# A minibinder against a Lacticaseibacillus phage resistance protein

A helical tyrosine distinguished this site on the Lacticaseibacillus phage resistance protein: a loop and two helices of the starting 92-residue minibinder converged on its ring. All structures and binding effects described here were computed, and none was tested experimentally.

Target sequence: MPRKSRKMPYKKIIAIYCEGESEKAYFKMLKRKYHAANVHVHSPKLVITSVGLSGMSLLKKAFQKVQRLKSNEQAEEVYVVFDRDSLGPSEIADCRRFAMQHNMSIISQMSILKSGS

Starting binder: GGEEIAIPMSRKDARMIIFIPIFLDAVQDVDPEAAREVQEAKQRFLRRLRSSSPEEAPRLLREHKEEVGRIVARRSEETRRLFRRKERAFSQ

Here is the predicted structure of the unmutated complex.
Amino acid sequence: MPRKSRKMPYKKIIAIYCEGESEKAYFKMLKRKYHAANVHVHSPKLVITSVGLSGMSLLKKAFQKVQRLKSNEQAEEVYVVFDRDSLGPSEIADCRRFAMQHNMSIISQMSILKSGS
Amino acid sequence: GGEEIAIPMSRKDARMIIFIPIFLDAVQDVDPEAAREVQEAKQRFLRRLRSSSPEEAPRLLREHKEEVGRIVARRSEETRRLFRRKERAFSQ
Repeated sequence: MPRKSRKMPYKKIIAIYCEGESEKAYFKMLKRKYHAANVHVHSPKLVITSVGLSGMSLLKKAFQKVQRLKSNEQAEEVYVVFDRDSLGPSEIADCRRFAMQHNMSIISQMSILKSGS
Repeated sequence: GGEEIAIPMSRKDARMIIFIPIFLDAVQDVDPEAAREVQEAKQRFLRRLRSSSPEEAPRLLREHKEEVGRIVARRSEETRRLFRRKERAFSQ
């Protein structure tokens, strides 16, 4: 049971947890175009996951997924992407507080179809 | 893939991709009109990106960032300060 000095290579990742396919599609399109142009890419790896949840539920699931990363992976940055149209101001504030507490960043947006906000 | 997509890319490029969405999230409560203009710029950028070659993508992304900067330059000091803070945080 030697536990000494094996230095595993870190796989530093930038993790993005999305509500649905439309949010994921933005990053997928950029991945396809940008990856083809970046022939000498270094870590971190950008990892995008569609979860099918929103708001606080998505944040909690994203935190669970971060905690379950392999021992040789480190989530250098974590972003959580969802549409805020169905959330009130207090719900958004709670989400931001949870994200801050757990070192995650929120990317929330109002639907573009809602004119005048 | 299934529920996960992994992209090998530099930290600088990944952060540049994320920068505008992060700024958009922050500015929605500070300057909703600026947020709307940035959202429209994002739609224009995505249309251009869809029809572009892979070699053009880094240039198009830089131009998109510059367009957002021009939108922000016409706004309040609070909005401009927010943009500069996010830009500094994500430009390393």

That tyrosine was target Y34. Nearby, the binder's strand paired with a target strand, while its first helix ran across a hydrophobic surface with charged edges. Each variant was made from, and compared with, the best design so far, called the working design. Residues belong to the binder unless labelled as the target's.

## The charged edges

R11->N + L49->Y was predicted to lower affinity. In the first helix, asparagine still touched target P44 but lost arginine's salt bridge to target E76. In the second, tyrosine kept leucine's contacts with target M29, L30 and K33. The missing salt bridge was a plausible cause, though neither mutation was tested alone.

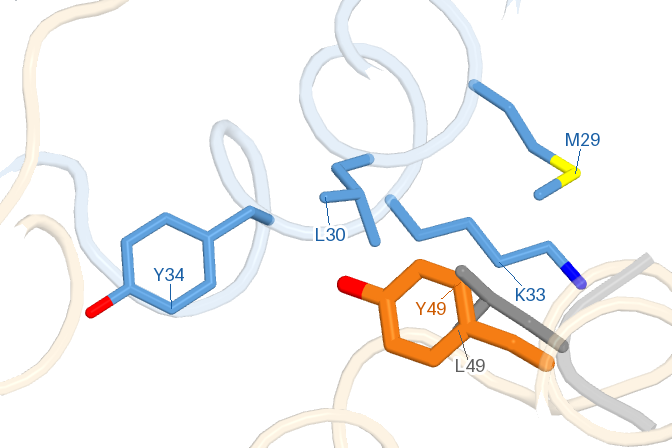
L49->Y beside target M29, L30, K33 and Y34, with the old side chain gray, the new one orange and target residues blue. Dashes in these pictures mark polar contacts in a single prediction; the text counts only contacts that most of the models share.

The next variant, R15->N + D29->W, was modelled as a far looser binder, with no dependable placement on the target. R15 had formed a salt bridge with target E77, and D29 with target R84 and R96. Neutral replacements could not supply this charge pairing at either end of the first helix.

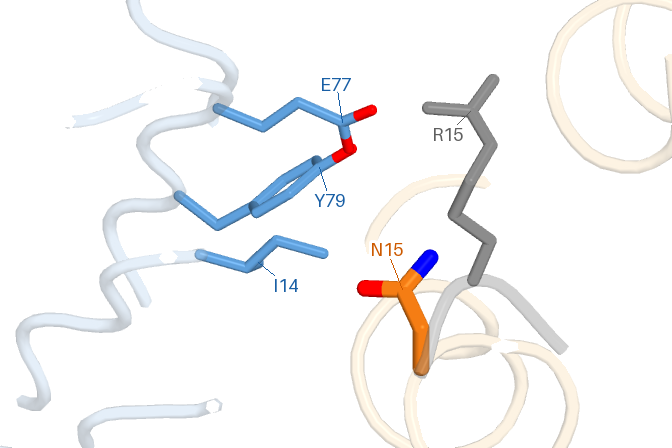
R15->N near target I14, E77 and Y79, overlaid on the earlier pose.

## The paired strand and the helices

Introducing E3->K gave tighter predicted binding, and this became the working design. Both residues made the same backbone hydrogen bond with target S50, so the contacts did not explain the gain from reversing the charge.

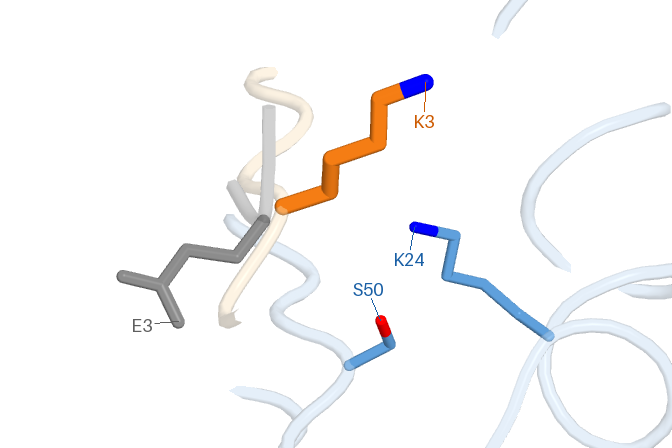
E3->K beside target K24 and S50.

The predicted effect of R50->E was weaker binding. Arginine had rested against target M29, whereas glutamate only grazed target M29 and K33, and I17 lost contact with target Y34. The shorter side chain probably covered the methionine less well.

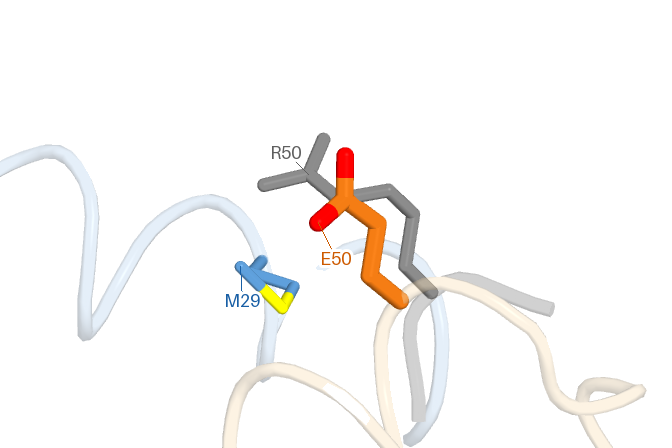
R50->E beside target M29.

With D25->L + F90->R, predicted affinity fell sharply and the binding position became uncertain. In the first helix, D25 had paired with target R96, lain against target I107 and hydrogen-bonded to the backbone and side chain of target S108. Leucine could offer only the packing. Arginine meanwhile replaced a fourth-helix ring that had met target Y79.

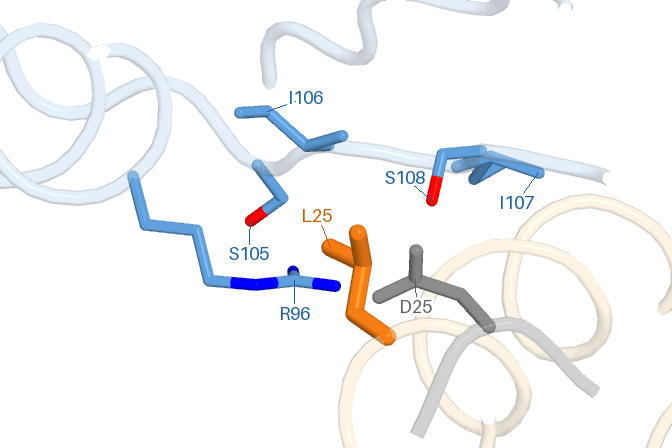
D25->L near target R96, I107 and S108, overlaid on the earlier pose.

Evaluated alone, D25->M yielded a much looser binder in the model, again without a trustworthy placement. Changing this aspartate was therefore sufficient, presumably because methionine lacked the carboxylate that suited target R96 and S108.

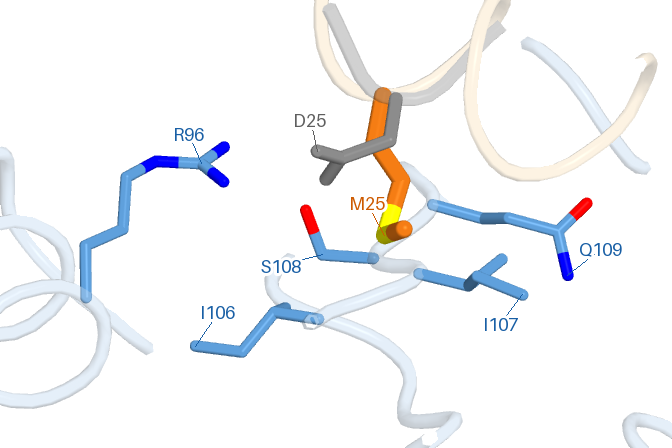
D25->M near target R96, I107 and S108, overlaid on the earlier pose.

Introducing S52->A loosened predicted binding. The backbone hydrogen bond to target K33 survived, leaving the result unexplained by contacts. Serine may have helped shape the loop after the second helix.

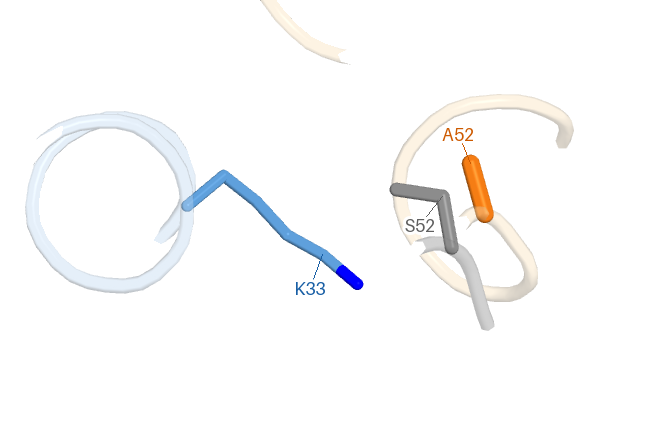
S52->A beside target K33.

The expected effect of A35->M + R50->L was much weaker binding, and no reliable complex emerged. Both lay in the second helix, where A35 had skimmed target L113 and R50 had leaned on target M29. Crowding at the first site or lost reach at the second could have contributed.

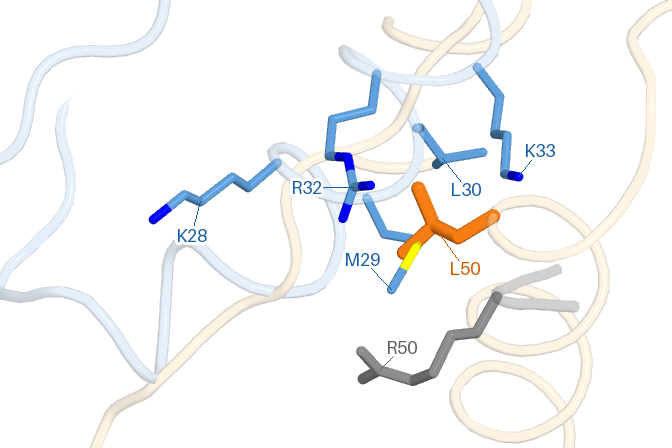
R50->L near target M29, R32 and K33, overlaid on the earlier pose.

For I5->A + L46->M, computed affinity rose, and both mutations entered the working design. M46 extended leucine's contact with target Y26 to target A25 and M29, a surface that plausibly suited a long, flexible, nonpolar chain. A5 gave up isoleucine's packing on target K24, K28 and K31 and its backbone pairing with target I48. The binder shifted, and K3, E4 and I7 also lost contacts. Methionine may have outweighed these losses, but its effect was not isolated.

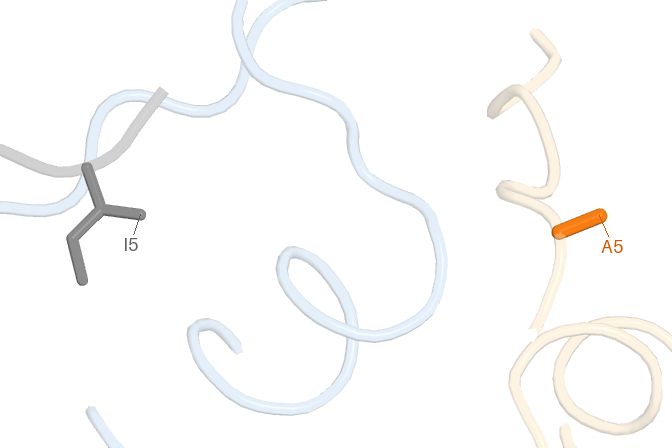
I5->A with the old binder overlaid on the new pose and no target residue near enough to draw.

## The face of the first helix

Evaluated in this new background, D25->M produced a far looser predicted binder that could not be placed with confidence. Aspartate had been bridging target R84 and R96 and hydrogen-bonding to target S108, a polar network that methionine could not reproduce.

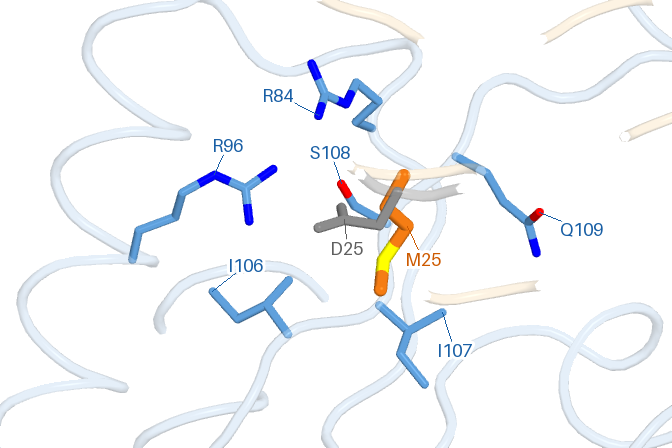
D25->M near target R84, R96 and S108, overlaid on the earlier pose.

Introducing I17->V + P21->M greatly loosened modelled binding. V17 still packed against target Y26, F27 and L30, but the backbone hydrogen bond to target Y26 disappeared. M21 kept proline's partners, target Y26, F27 and I107, while A6, P8 and Q28 gained contacts. These modest changes did not readily account for so large a drop.

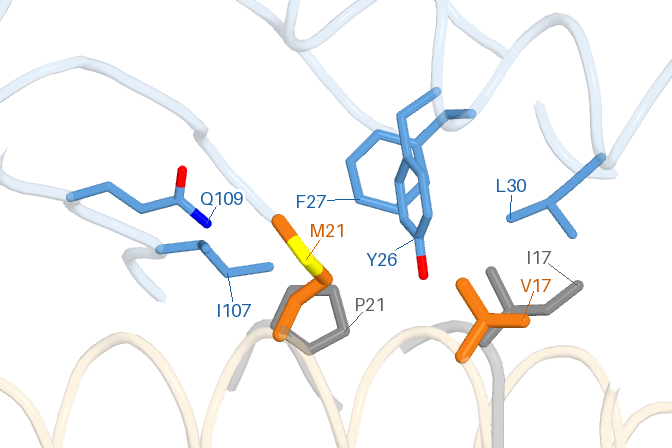
I17->V + P21->M among target Y26, F27, L30 and I107.

The predicted effect of A5->I + D25->M was far weaker binding, with no credible pose. A5 had made no lasting target contact, and restoring isoleucine there did not offset replacing the aspartate held by target R84, R96 and S108.

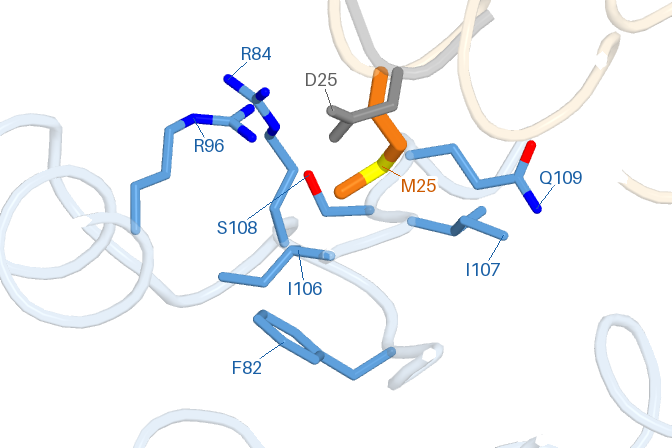
D25->M near target R84, R96, I107 and S108, overlaid on the earlier pose.

For L24->R + F45->N, predicted affinity dropped steeply and the arrangement was unresolved. L24 had touched target Q109, while F45, in the second helix, had covered target Y26 and L30. Charged and polar replacements probably suited this packing poorly.

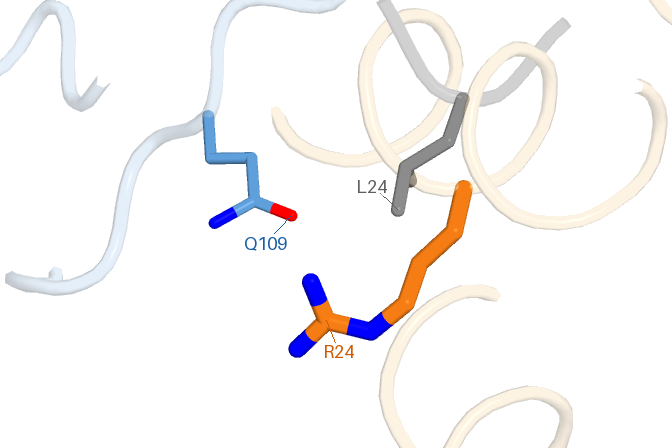
L24->R beside target Q109.

The variant I18->Y + P54->E was computed to bind far more loosely, also without a convincing pose. I18 had nestled among target I14, F27 and Y79, where a bulky phenol might not fit. P54, at the start of the third helix, had only brushed target K33, although its replacement could have affected the fold.

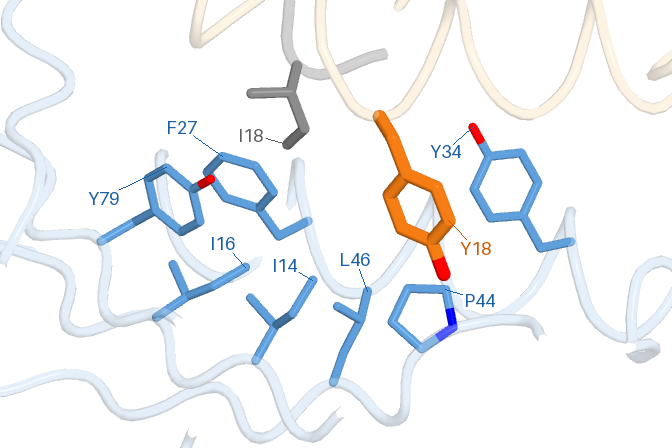
I18->Y among target I14, I16, F27 and Y79.

## The helical patch and its surroundings

Introducing D13->E + L49->A made predicted binding much looser. The longer glutamate still touched target Y34 but lost aspartate's hydrogen bond to it. Alanine kept target M29 and the backbone bond to target K33, yet no longer packed on target L30 or K33. I17 lost target Y26 and R50 lost target M29, although L61 gained target Y34. Altered hydrogen-bond geometry and thinner packing were both plausible causes.

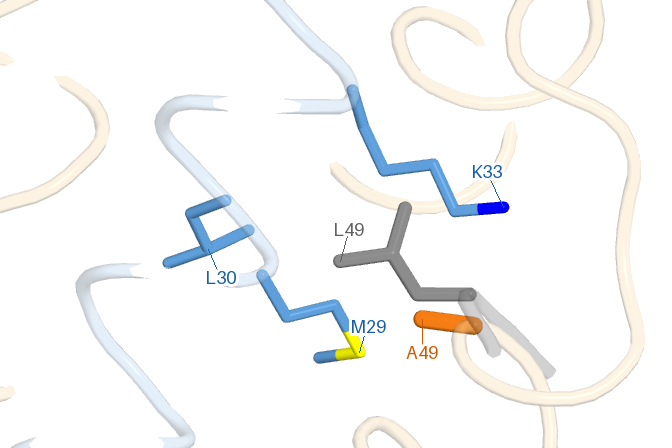
L49->A beside target M29, L30 and K33.

The expected effect of R15->K + F90->Y was much weaker binding. Lysine preserved the salt bridge to target E77, but tyrosine scarcely reached target Y79, where phenylalanine had packed. The binder moved, and R11 left target P44. Even conservative substitutions apparently disturbed the fit.

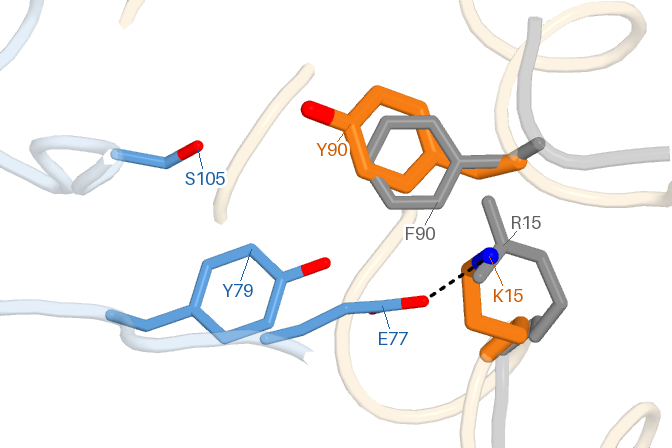
R15->K + F90->Y near target E77, Y79 and S105.

With R15->L + L49->A, computed affinity fell markedly. L15 traded the salt bridge to target E77 for contact with target P44, and A49 again lacked packing on target L30 and K33. As the binder shifted, A14 and P58 gained contacts, while M9, D13 and I17 lost some. The new contacts apparently could not replace the lost charge pairing and bulk.

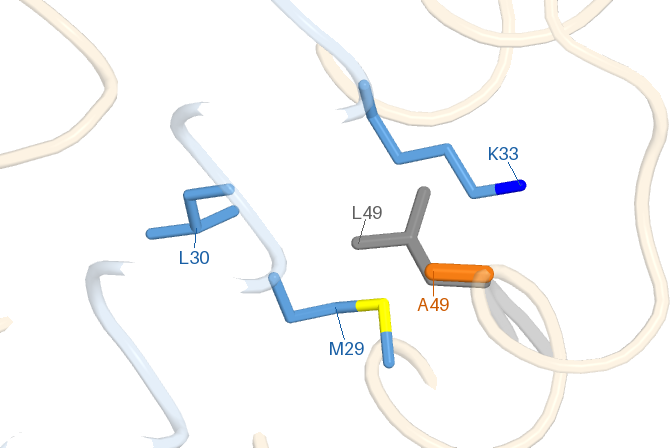
L49->A next to target M29, L30 and K33.

## The basic patch and the strand

The variant S10->N + D25->K was modelled as a far looser binder with no well-defined position. S10, in the loop after the strand, had hardly met target P44. Lysine put a positive charge where aspartate had paired with target R84 and R96, making repulsion a likely contributor.

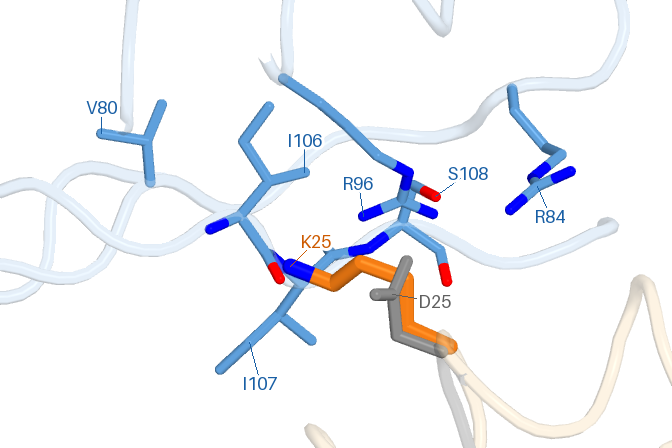
D25->K near target R84, R96 and S108, overlaid on the earlier pose.

Introducing A5->I + P21->M tightened predicted binding, and both mutations were kept. Where alanine had made no stable contact, I5 packed against target F27, K31 and I48 and paired its backbone with target I48. The binder shifted, K3 and E4 regained their strand contacts, and I7 reached target F27. M21 kept target F27 and I107 but left target Y26, and I17 lost target Y26 and F27. The branched isoleucine probably helped seat the strand. Since each mutation had also appeared in an unfavorable pair, context mattered, and neither earned sole credit.

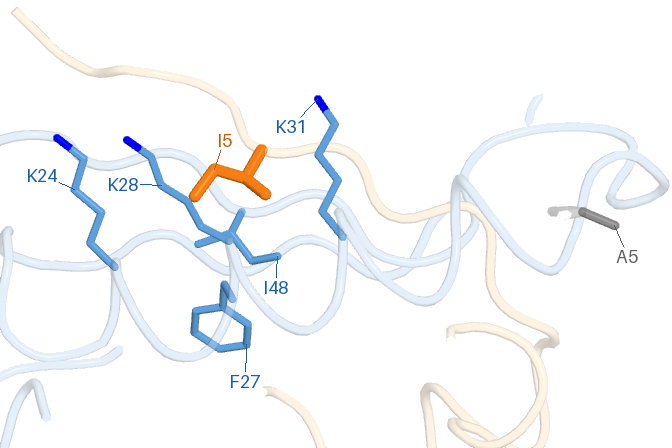
A5->I near target F27, K31 and I48, with the old binder overlaid on the new pose.

## The whole interface

The best design carried E3->K + P21->M + L46->M, with position 5 back to isoleucine. It had a confidently modelled interface and was predicted to bind far better than the start.

Final binder: GGKEIAIPMSRKDARMIIFIMIFLDAVQDVDPEAAREVQEAKQRFMRRLRSSSPEEAPRLLREHKEEVGRIVARRSEETRRLFRRKERAFSQ

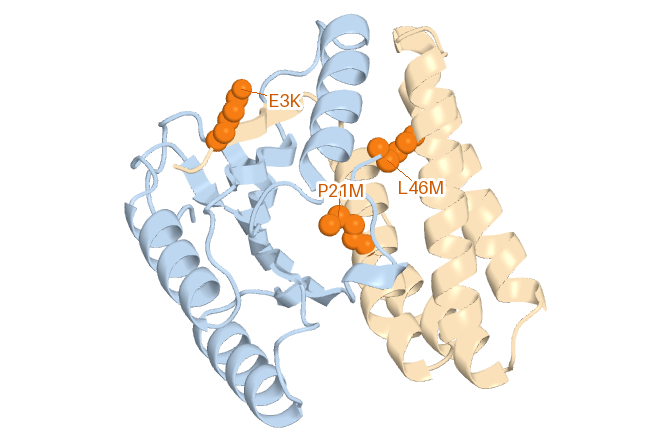
The final complex, with the target pale blue, the binder pale orange and side chains that differ from the start as orange spheres.

The predictions favored a paired strand and a hydrophobic center bordered by matched charges. I5 and I7 packed around target F27 and I48, and lysine was preferred to glutamate at position 3 despite nearby target K28. In the center, I17, I18, M21, I22, F45, M46 and L49 supplied nonpolar bulk against target Y26, F27, M29, L30, Y79 and I107.

The clearest preference was for aspartate at position 25, hydrogen-bonded to target S108 beside a basic patch where D29 paired with target R84. Single mutations also supported keeping the long R50 and the small, polar S52. Paired mutations suggested, less firmly, retaining R11 and R15 opposite target E76 and E77, D13 at target Y34, and F90 at target Y79. The models argued against nonpolar or positive side chains at position 25 and, more tentatively, against shrinking L49, enlarging I18 or making F45 polar.